The target is a type IV toxin-antitoxin system AbiEi family antitoxin domain-containing protein from Gammaproteobacteria.

Target sequence: MPEITYSCVEKSYLEVLKEVPKHVSFEHADALLQGLHNLSPRKLDALLKGCFNVKVKRLFFWLAERNQQPWFKYLRPEEYDLGAGKRVVAVDGRLESKWQITVPKEM

Starting nanobody, numbered sequentially along the chain: QVQLVESGGGLVQAGGSLRLSCAASGRTSSITAMGWFRQAQGKEREFVATIGFITGRAYYTNSVKGRFTISRDDATNTVYLQMNSLKPEDTAIYYCAAKRPSSGGTLREDQNYYYWGQGTQVTVSS

The predicted pose of the binder on its target:
Amino acid sequence: MPEITYSCVEKSYLEVLKEVPKHVSFEHADALLQGLHNLSPRKLDALLKGCFNVKVKRLFFWLAERNQQPWFKYLRPEEYDLGAGKRVVAVDGRLESKWQITVPKEM
Amino acid sequence: QVQLVESGGGLVQAGGSLRLSCAASGRTSSITAMGWFRQAQGKEREFVATIGFITGRAYYTNSVKGRFTISRDDATNTVYLQMNSLKPEDTAIYYCAAKRPSSGGTLREDQNYYYWGQGTQVTVSS
């Protein structure tokens, strides 16, 4: 049988982040991540290295860290292209200085 | 624009210690890692140690593990390299380097560092 390539949970979650904030709320993306305790650092590393969307990478790291995900410690954020400057993701939000994105004031 | 200023180099006997400092000034919010590379006469520049500013993790080349310690003072954006049990083989020019957020790649490779100091000489006599 030929090998079957499956869309993995890691990739699916990063695709959700592309839709933040326009089609998916920050709160919805946060809630979805809360249950994802078993993501593969190896798959995440490969996906993040191939990701050119700066917003998605910064949102991912912010959400993963705030949710204290056990796999976060195996990632090396300093080794990915995080882009330059700050990114306004939440209109009228607060600046999350570590990740240089704006996020909702109450989060 | 970031400027890096090294200090603390000098002459020391084998077995001795030195502490290198690298102070970053300017737009330091654009730094995600700082580290040390060294170049001995006639050799390629090699990775020594680096510390990631996001995770706080330190990385070392094998030949210095257990002898060298890299640390960061977050308040001053100064990075230190404590070098203990120095050997003549540690003799080199030591360069401080800093990585930008937009640079991908391993923290162990000099091509992934954008800002560089002028270097400080460390000489270890036998």

All structures and binding effects here are model predictions, and experiments might show something different.

The first mutant combined Ser102→Val and Leu107→Lys in the nanobody's CDR3, and computed binding went down. Ser102 had rested against target Gly83, while Leu107 had packed on target Glu78 and hydrogen-bonded through its backbone to Glu79. Valine only grazed target Asp81, and lysine found no lasting partner. The binder shifted, gaining some contacts with Glu78 and Glu79 but losing backbone hydrogen bonds to Glu79, Leu82 and Lys98. The starting design remained the parent sequence.

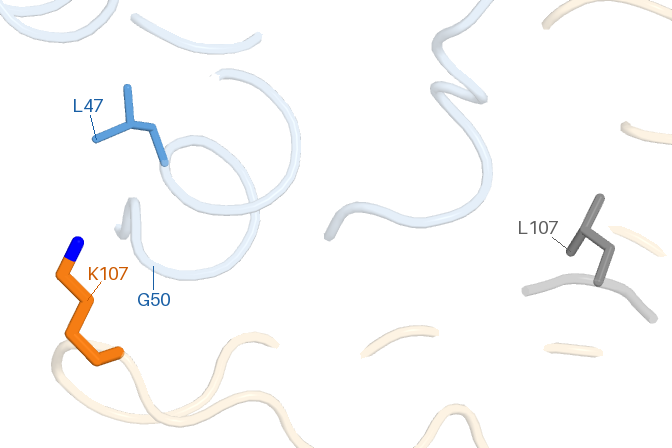
Leu107→Lys near target Leu47 and Gly50, with the old binder laid onto the new pose (old side chain gray, new orange, target residues blue). In every panel, a dashed line is a polar contact in that particular model; the text goes by what most predictions agree on, which may be fewer bonds.

Gly105→Arg, in CDR3, was computed to be strongly unfavorable. The glycine had formed a backbone-to-backbone hydrogen bond with target Glu79, and the mutant could not be placed reliably on the target. Arginine might seem a natural partner for glutamate, but such close main-chain pairing may leave little room for a side chain.

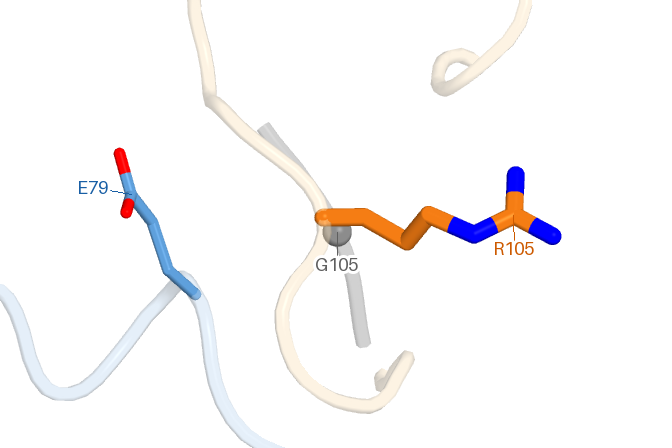
Gly105→Arg beside target Glu79.

Pairing Gly56→Arg in CDR2 with Gly105→Gln was expected to reduce affinity sharply. Gly56 had only brushed target Glu78, whereas Gly105 had bonded to Glu79. No dependable complex emerged. Either mutation could have been responsible, since glycine permits backbone shapes that strain other residues.

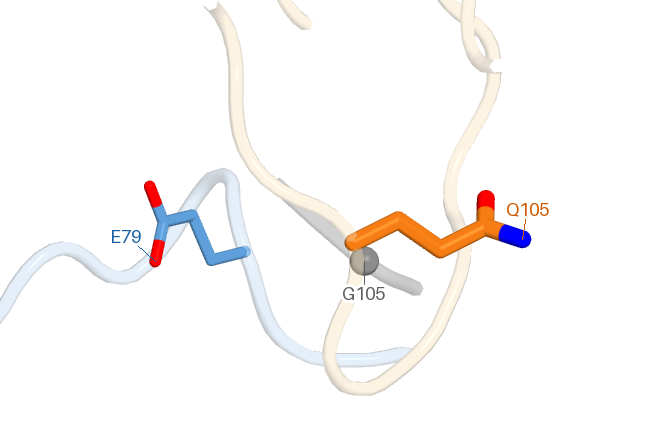
Gly105→Gln beside target Glu79.

With Arg57→Ile in CDR2 and Tyr113→Asn in CDR3, computed binding fell steeply. Arg57 had lain against target Lys73 and hydrogen-bonded to the backbone of Lys73 and Leu75, while Tyr113 had no persistent target contact. The mutant's placement was uncertain. Isoleucine's side chain cannot donate hydrogen bonds, making it the likelier cause, although the tyrosine may have supported its own loop.

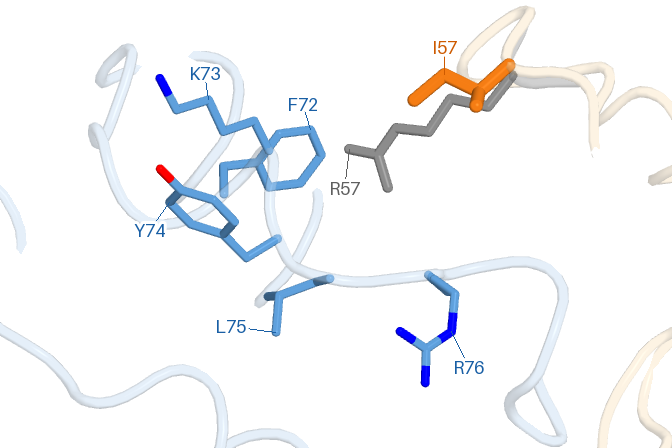
Arg57→Ile laid onto the earlier design's pose, with target residues Phe72 through Arg76.

The CDR3 mutations Pro101→Asp and Ser102→Tyr were together computed to be unfavorable. Pro101 had paired its backbone with that of target Leu82, but aspartate held no stable contact. Tyr102 took over that bond and packed on Leu82 as well as Gly83. The extra packing apparently did not offset the cost of rearranging the loop.

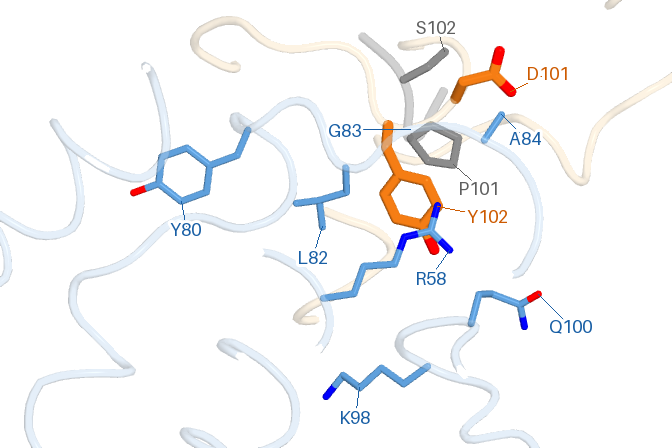
Pro101→Asp and Ser102→Tyr among target residues including Leu82, Gly83 and Lys98.

Computed binding dropped substantially for Ile54→Leu in CDR2 combined with Thr106→Ser in CDR3. Ile54 had nestled against target Pro77, Glu78 and Trp99, with its backbone hydrogen-bonded to Glu78 and Lys98. Thr106 had scarcely reached Glu79. Although both mutations were conservative, the mutant had no credible binding pose, and their effects could not be separated.

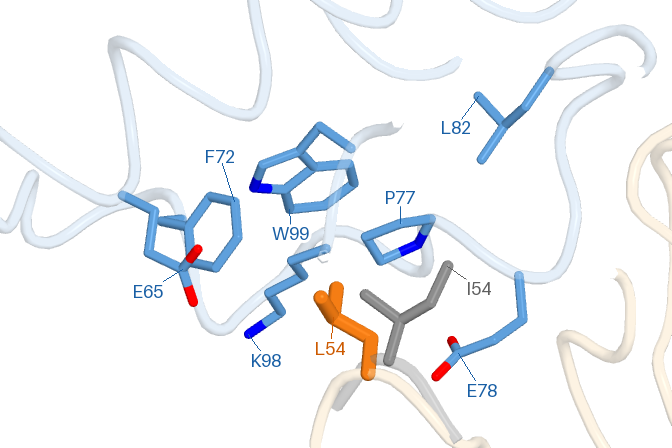
Ile54→Leu laid onto the earlier design's pose, near target Pro77, Glu78, Lys98 and Trp99.

On its own, Ser102→Leu was expected to reduce affinity. Leucine leaned on target Gly83 just as serine had, so the contacts did not explain the decline. A larger hydrophobic side chain may simply have had nothing more to bury itself against.

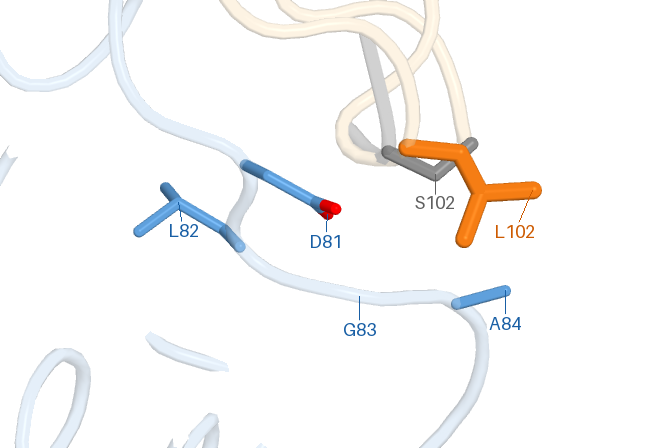
Ser102→Leu with target residues Asp81 through Ala84.

Pro101→Met together with Gly105→Asn lowered computed binding. Both positions kept their backbone bonds, to target Leu82 and Glu79 respectively, and methionine added packing against Leu82, Trp99 and Gln100. However, binder Ile54 lost its hydrogen bond to target Lys98. That loss, or strain from replacing the glycine, may have outweighed the new packing.

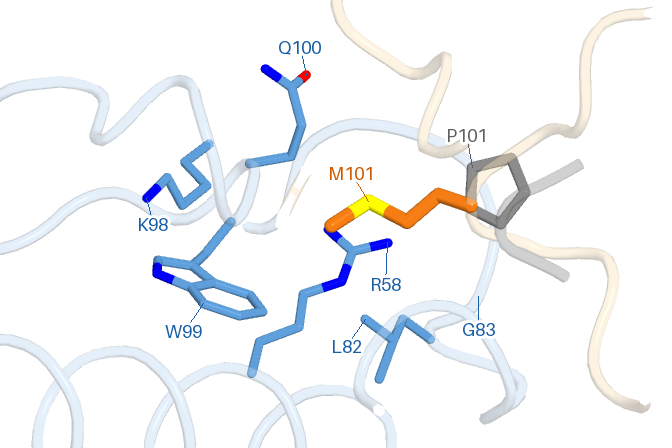
Pro101→Met among target residues including Leu82, Trp99 and Gln100.

Gly105→Asn alone was computed to be highly unfavorable. Where glycine had bonded to target Glu79, asparagine left the complex without a well-defined pose. This suggested that asparagine had been the liability in the preceding mutant and that Met101 had partly compensated for it.

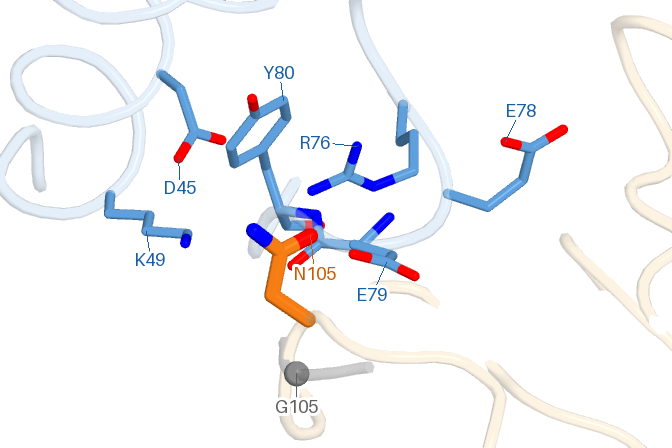
Gly105→Asn laid onto the earlier design's pose, near target Glu78, Glu79 and Tyr80.

The CDR2 mutation Gly52→Ala was expected to reduce affinity greatly. Gly52 had made only glancing contact with target Glu78, yet adding a methyl group left no trustworthy complex. The methyl may have crowded the glutamate or distorted the loop around it.

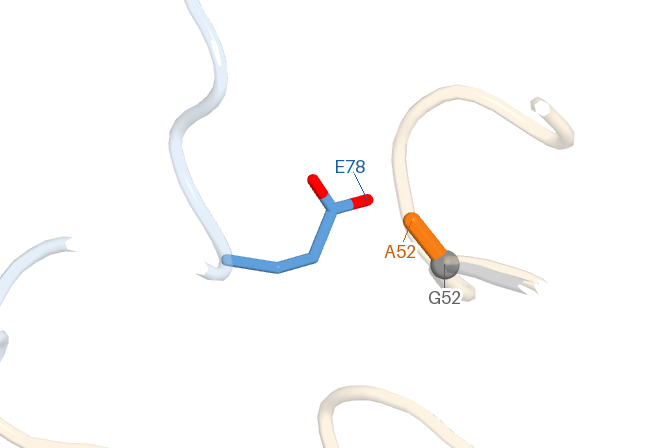
Gly52→Ala laid onto the earlier design's pose, beside target Glu78.

For Gly104→Lys and Thr106→Asn, both in CDR3, computed binding went down. Gly104 had skimmed target Glu79, Tyr80 and Asp81, and lysine now packed on Tyr80 and Asp81 without forming a salt bridge. Asn106, like threonine, hardly met Glu79. The contacts offered no clear reason for the decrease.

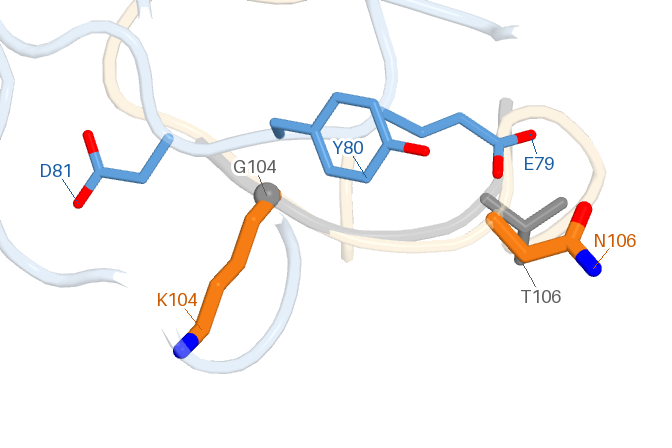
Gly104→Lys and Thr106→Asn with target Glu79, Tyr80 and Asp81.

Ile54→Met proved strongly unfavorable in the computation. The mutant could not be positioned with any certainty, in contrast to the parent sequence, where isoleucine sat against target Pro77, Glu78 and Trp99. Methionine is also hydrophobic, but its longer, more flexible chain may have fitted this patch poorly.

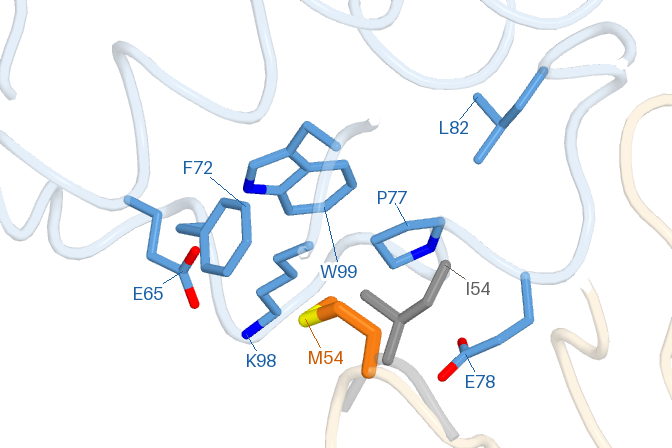
Ile54→Met laid onto the earlier design's pose, near target Pro77, Glu78 and Trp99.

Pro101→Arg was expected to enhance affinity. Arginine preserved the backbone pairing with target Leu82 and added a hydrogen bond to the backbone of target Lys98, a plausible use of its long, hydrogen-donating side chain. Binder Thr32 also settled against target Glu78. These gains seemed to outweigh the nearby positive charge of target Arg58 and the loss of the bond from binder Ile54 to Lys98. This mutant became the parent sequence.

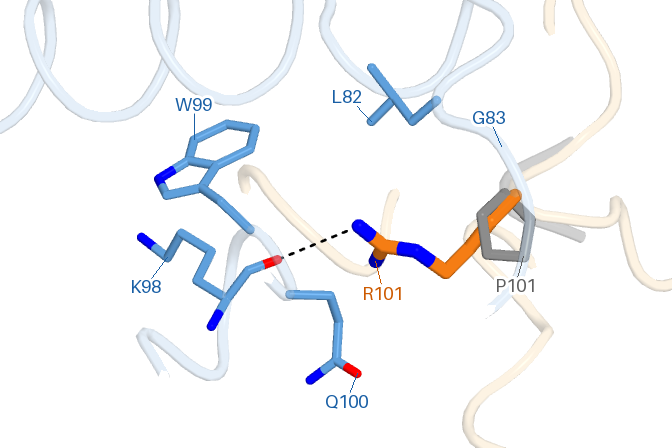
Pro101→Arg with target Leu82, Gly83, Lys98, Trp99 and Gln100.

Gly56→His left computed binding essentially unchanged. Like glycine, histidine only brushed target Glu78, which suggested that this position had room for a side chain but little to offer it. Binder Arg101 picked up packing on target Leu82 without evident benefit, and the mutation was not kept.

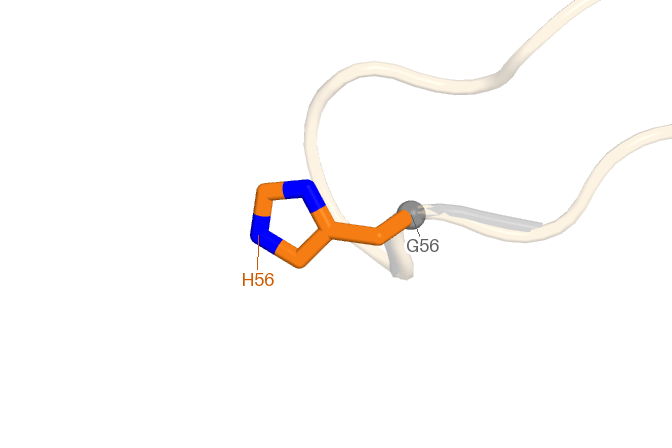
Gly56→His, with no target residue close enough to be drawn.

Computed binding went up with Ser29→Asp and Thr32→Ser in CDR1. Position 29 had no sustained target contact before or after, and Ser32 packed on target Glu78 as threonine had. Binder Arg101 was no longer close to target Arg58, so relief of charge repulsion may have helped, though neither mutation could be credited individually. Both entered the parent sequence.

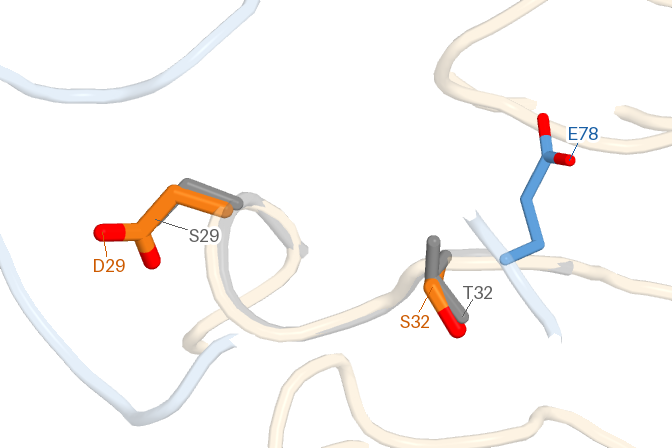
Ser29→Asp and Thr32→Ser, with target Glu78.

The CDR2 pair Phe53→Leu and Ile54→Leu was computed to be favorable and was carried forward. Position 53 stayed at the fringe of target Glu78. In the parent sequence, Ile54 had packed on target Glu78, Lys98 and Trp99. Leu54 packed on Pro77, Glu78 and Trp99, kept the backbone bond to Glu78 and restored the one to Lys98. Binder Arg57 also gained a hydrogen bond to the backbone of target Phe72. Because Ile54→Leu had fared badly alongside Thr106→Ser, its value may depend on the surrounding mutations.

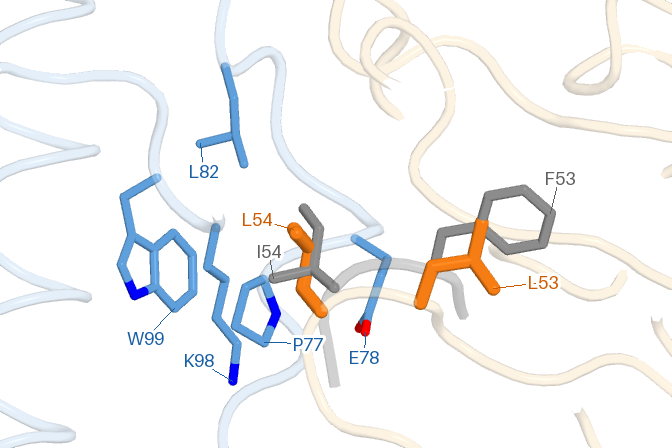
Phe53→Leu and Ile54→Leu with target Pro77, Glu78, Leu82, Lys98 and Trp99.

This mutant was the best design overall, carrying Ser29→Asp, Thr32→Ser, Phe53→Leu, Ile54→Leu and Pro101→Arg. Its interface was modelled with confidence, and it was expected to bind much more strongly than the starting nanobody.

Final sequence: QVQLVESGGGLVQAGGSLRLSCAASGRTDSISAMGWFRQAQGKEREFVATIGLLTGRAYYTNSVKGRFTISRDDATNTVYLQMNSLKPEDTAIYYCAAKRRSSGGTLREDQNYYYWGQGTQVTVSS

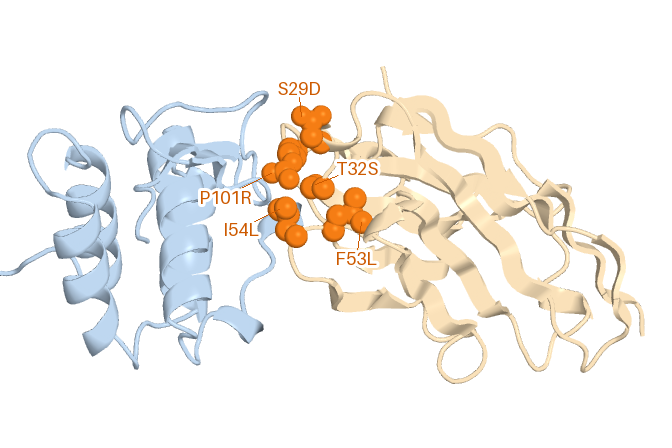
The whole final complex, with the target pale blue, the binder pale orange and side chains that differ from the start as orange spheres.

For this target, the predictions favored a binder that surrounded Glu78 and hydrogen-bonded to the exposed backbone nearby. In the binder's CDR2, that meant a branched hydrophobic residue at position 54 against target Pro77 and Trp99, Thr55 bonding to Glu78, Arg57 reaching the backbone of Phe72, Lys73 and Leu75, and Tyr59 resting on Arg76. Ser32 from CDR1 also packed on Glu78. In CDR3, Lys99 bonded to the backbone of target Glu78, Gly105 and Leu107 held Glu79, and a small Ser102 sat against Gly83. Arginine suited position 101, where it linked the backbones of target Leu82 and Lys98.

The predictions argued against replacing the binder's Gly52 or Gly105, enlarging Ser102, or putting methionine at position 54. Extra packing alone was no guarantee of better computed binding, and neither was a positive charge placed near the target's acidic residues. Binder Arg108 remained close to the like-charged target Arg76, a possible repulsion that no mutant tested.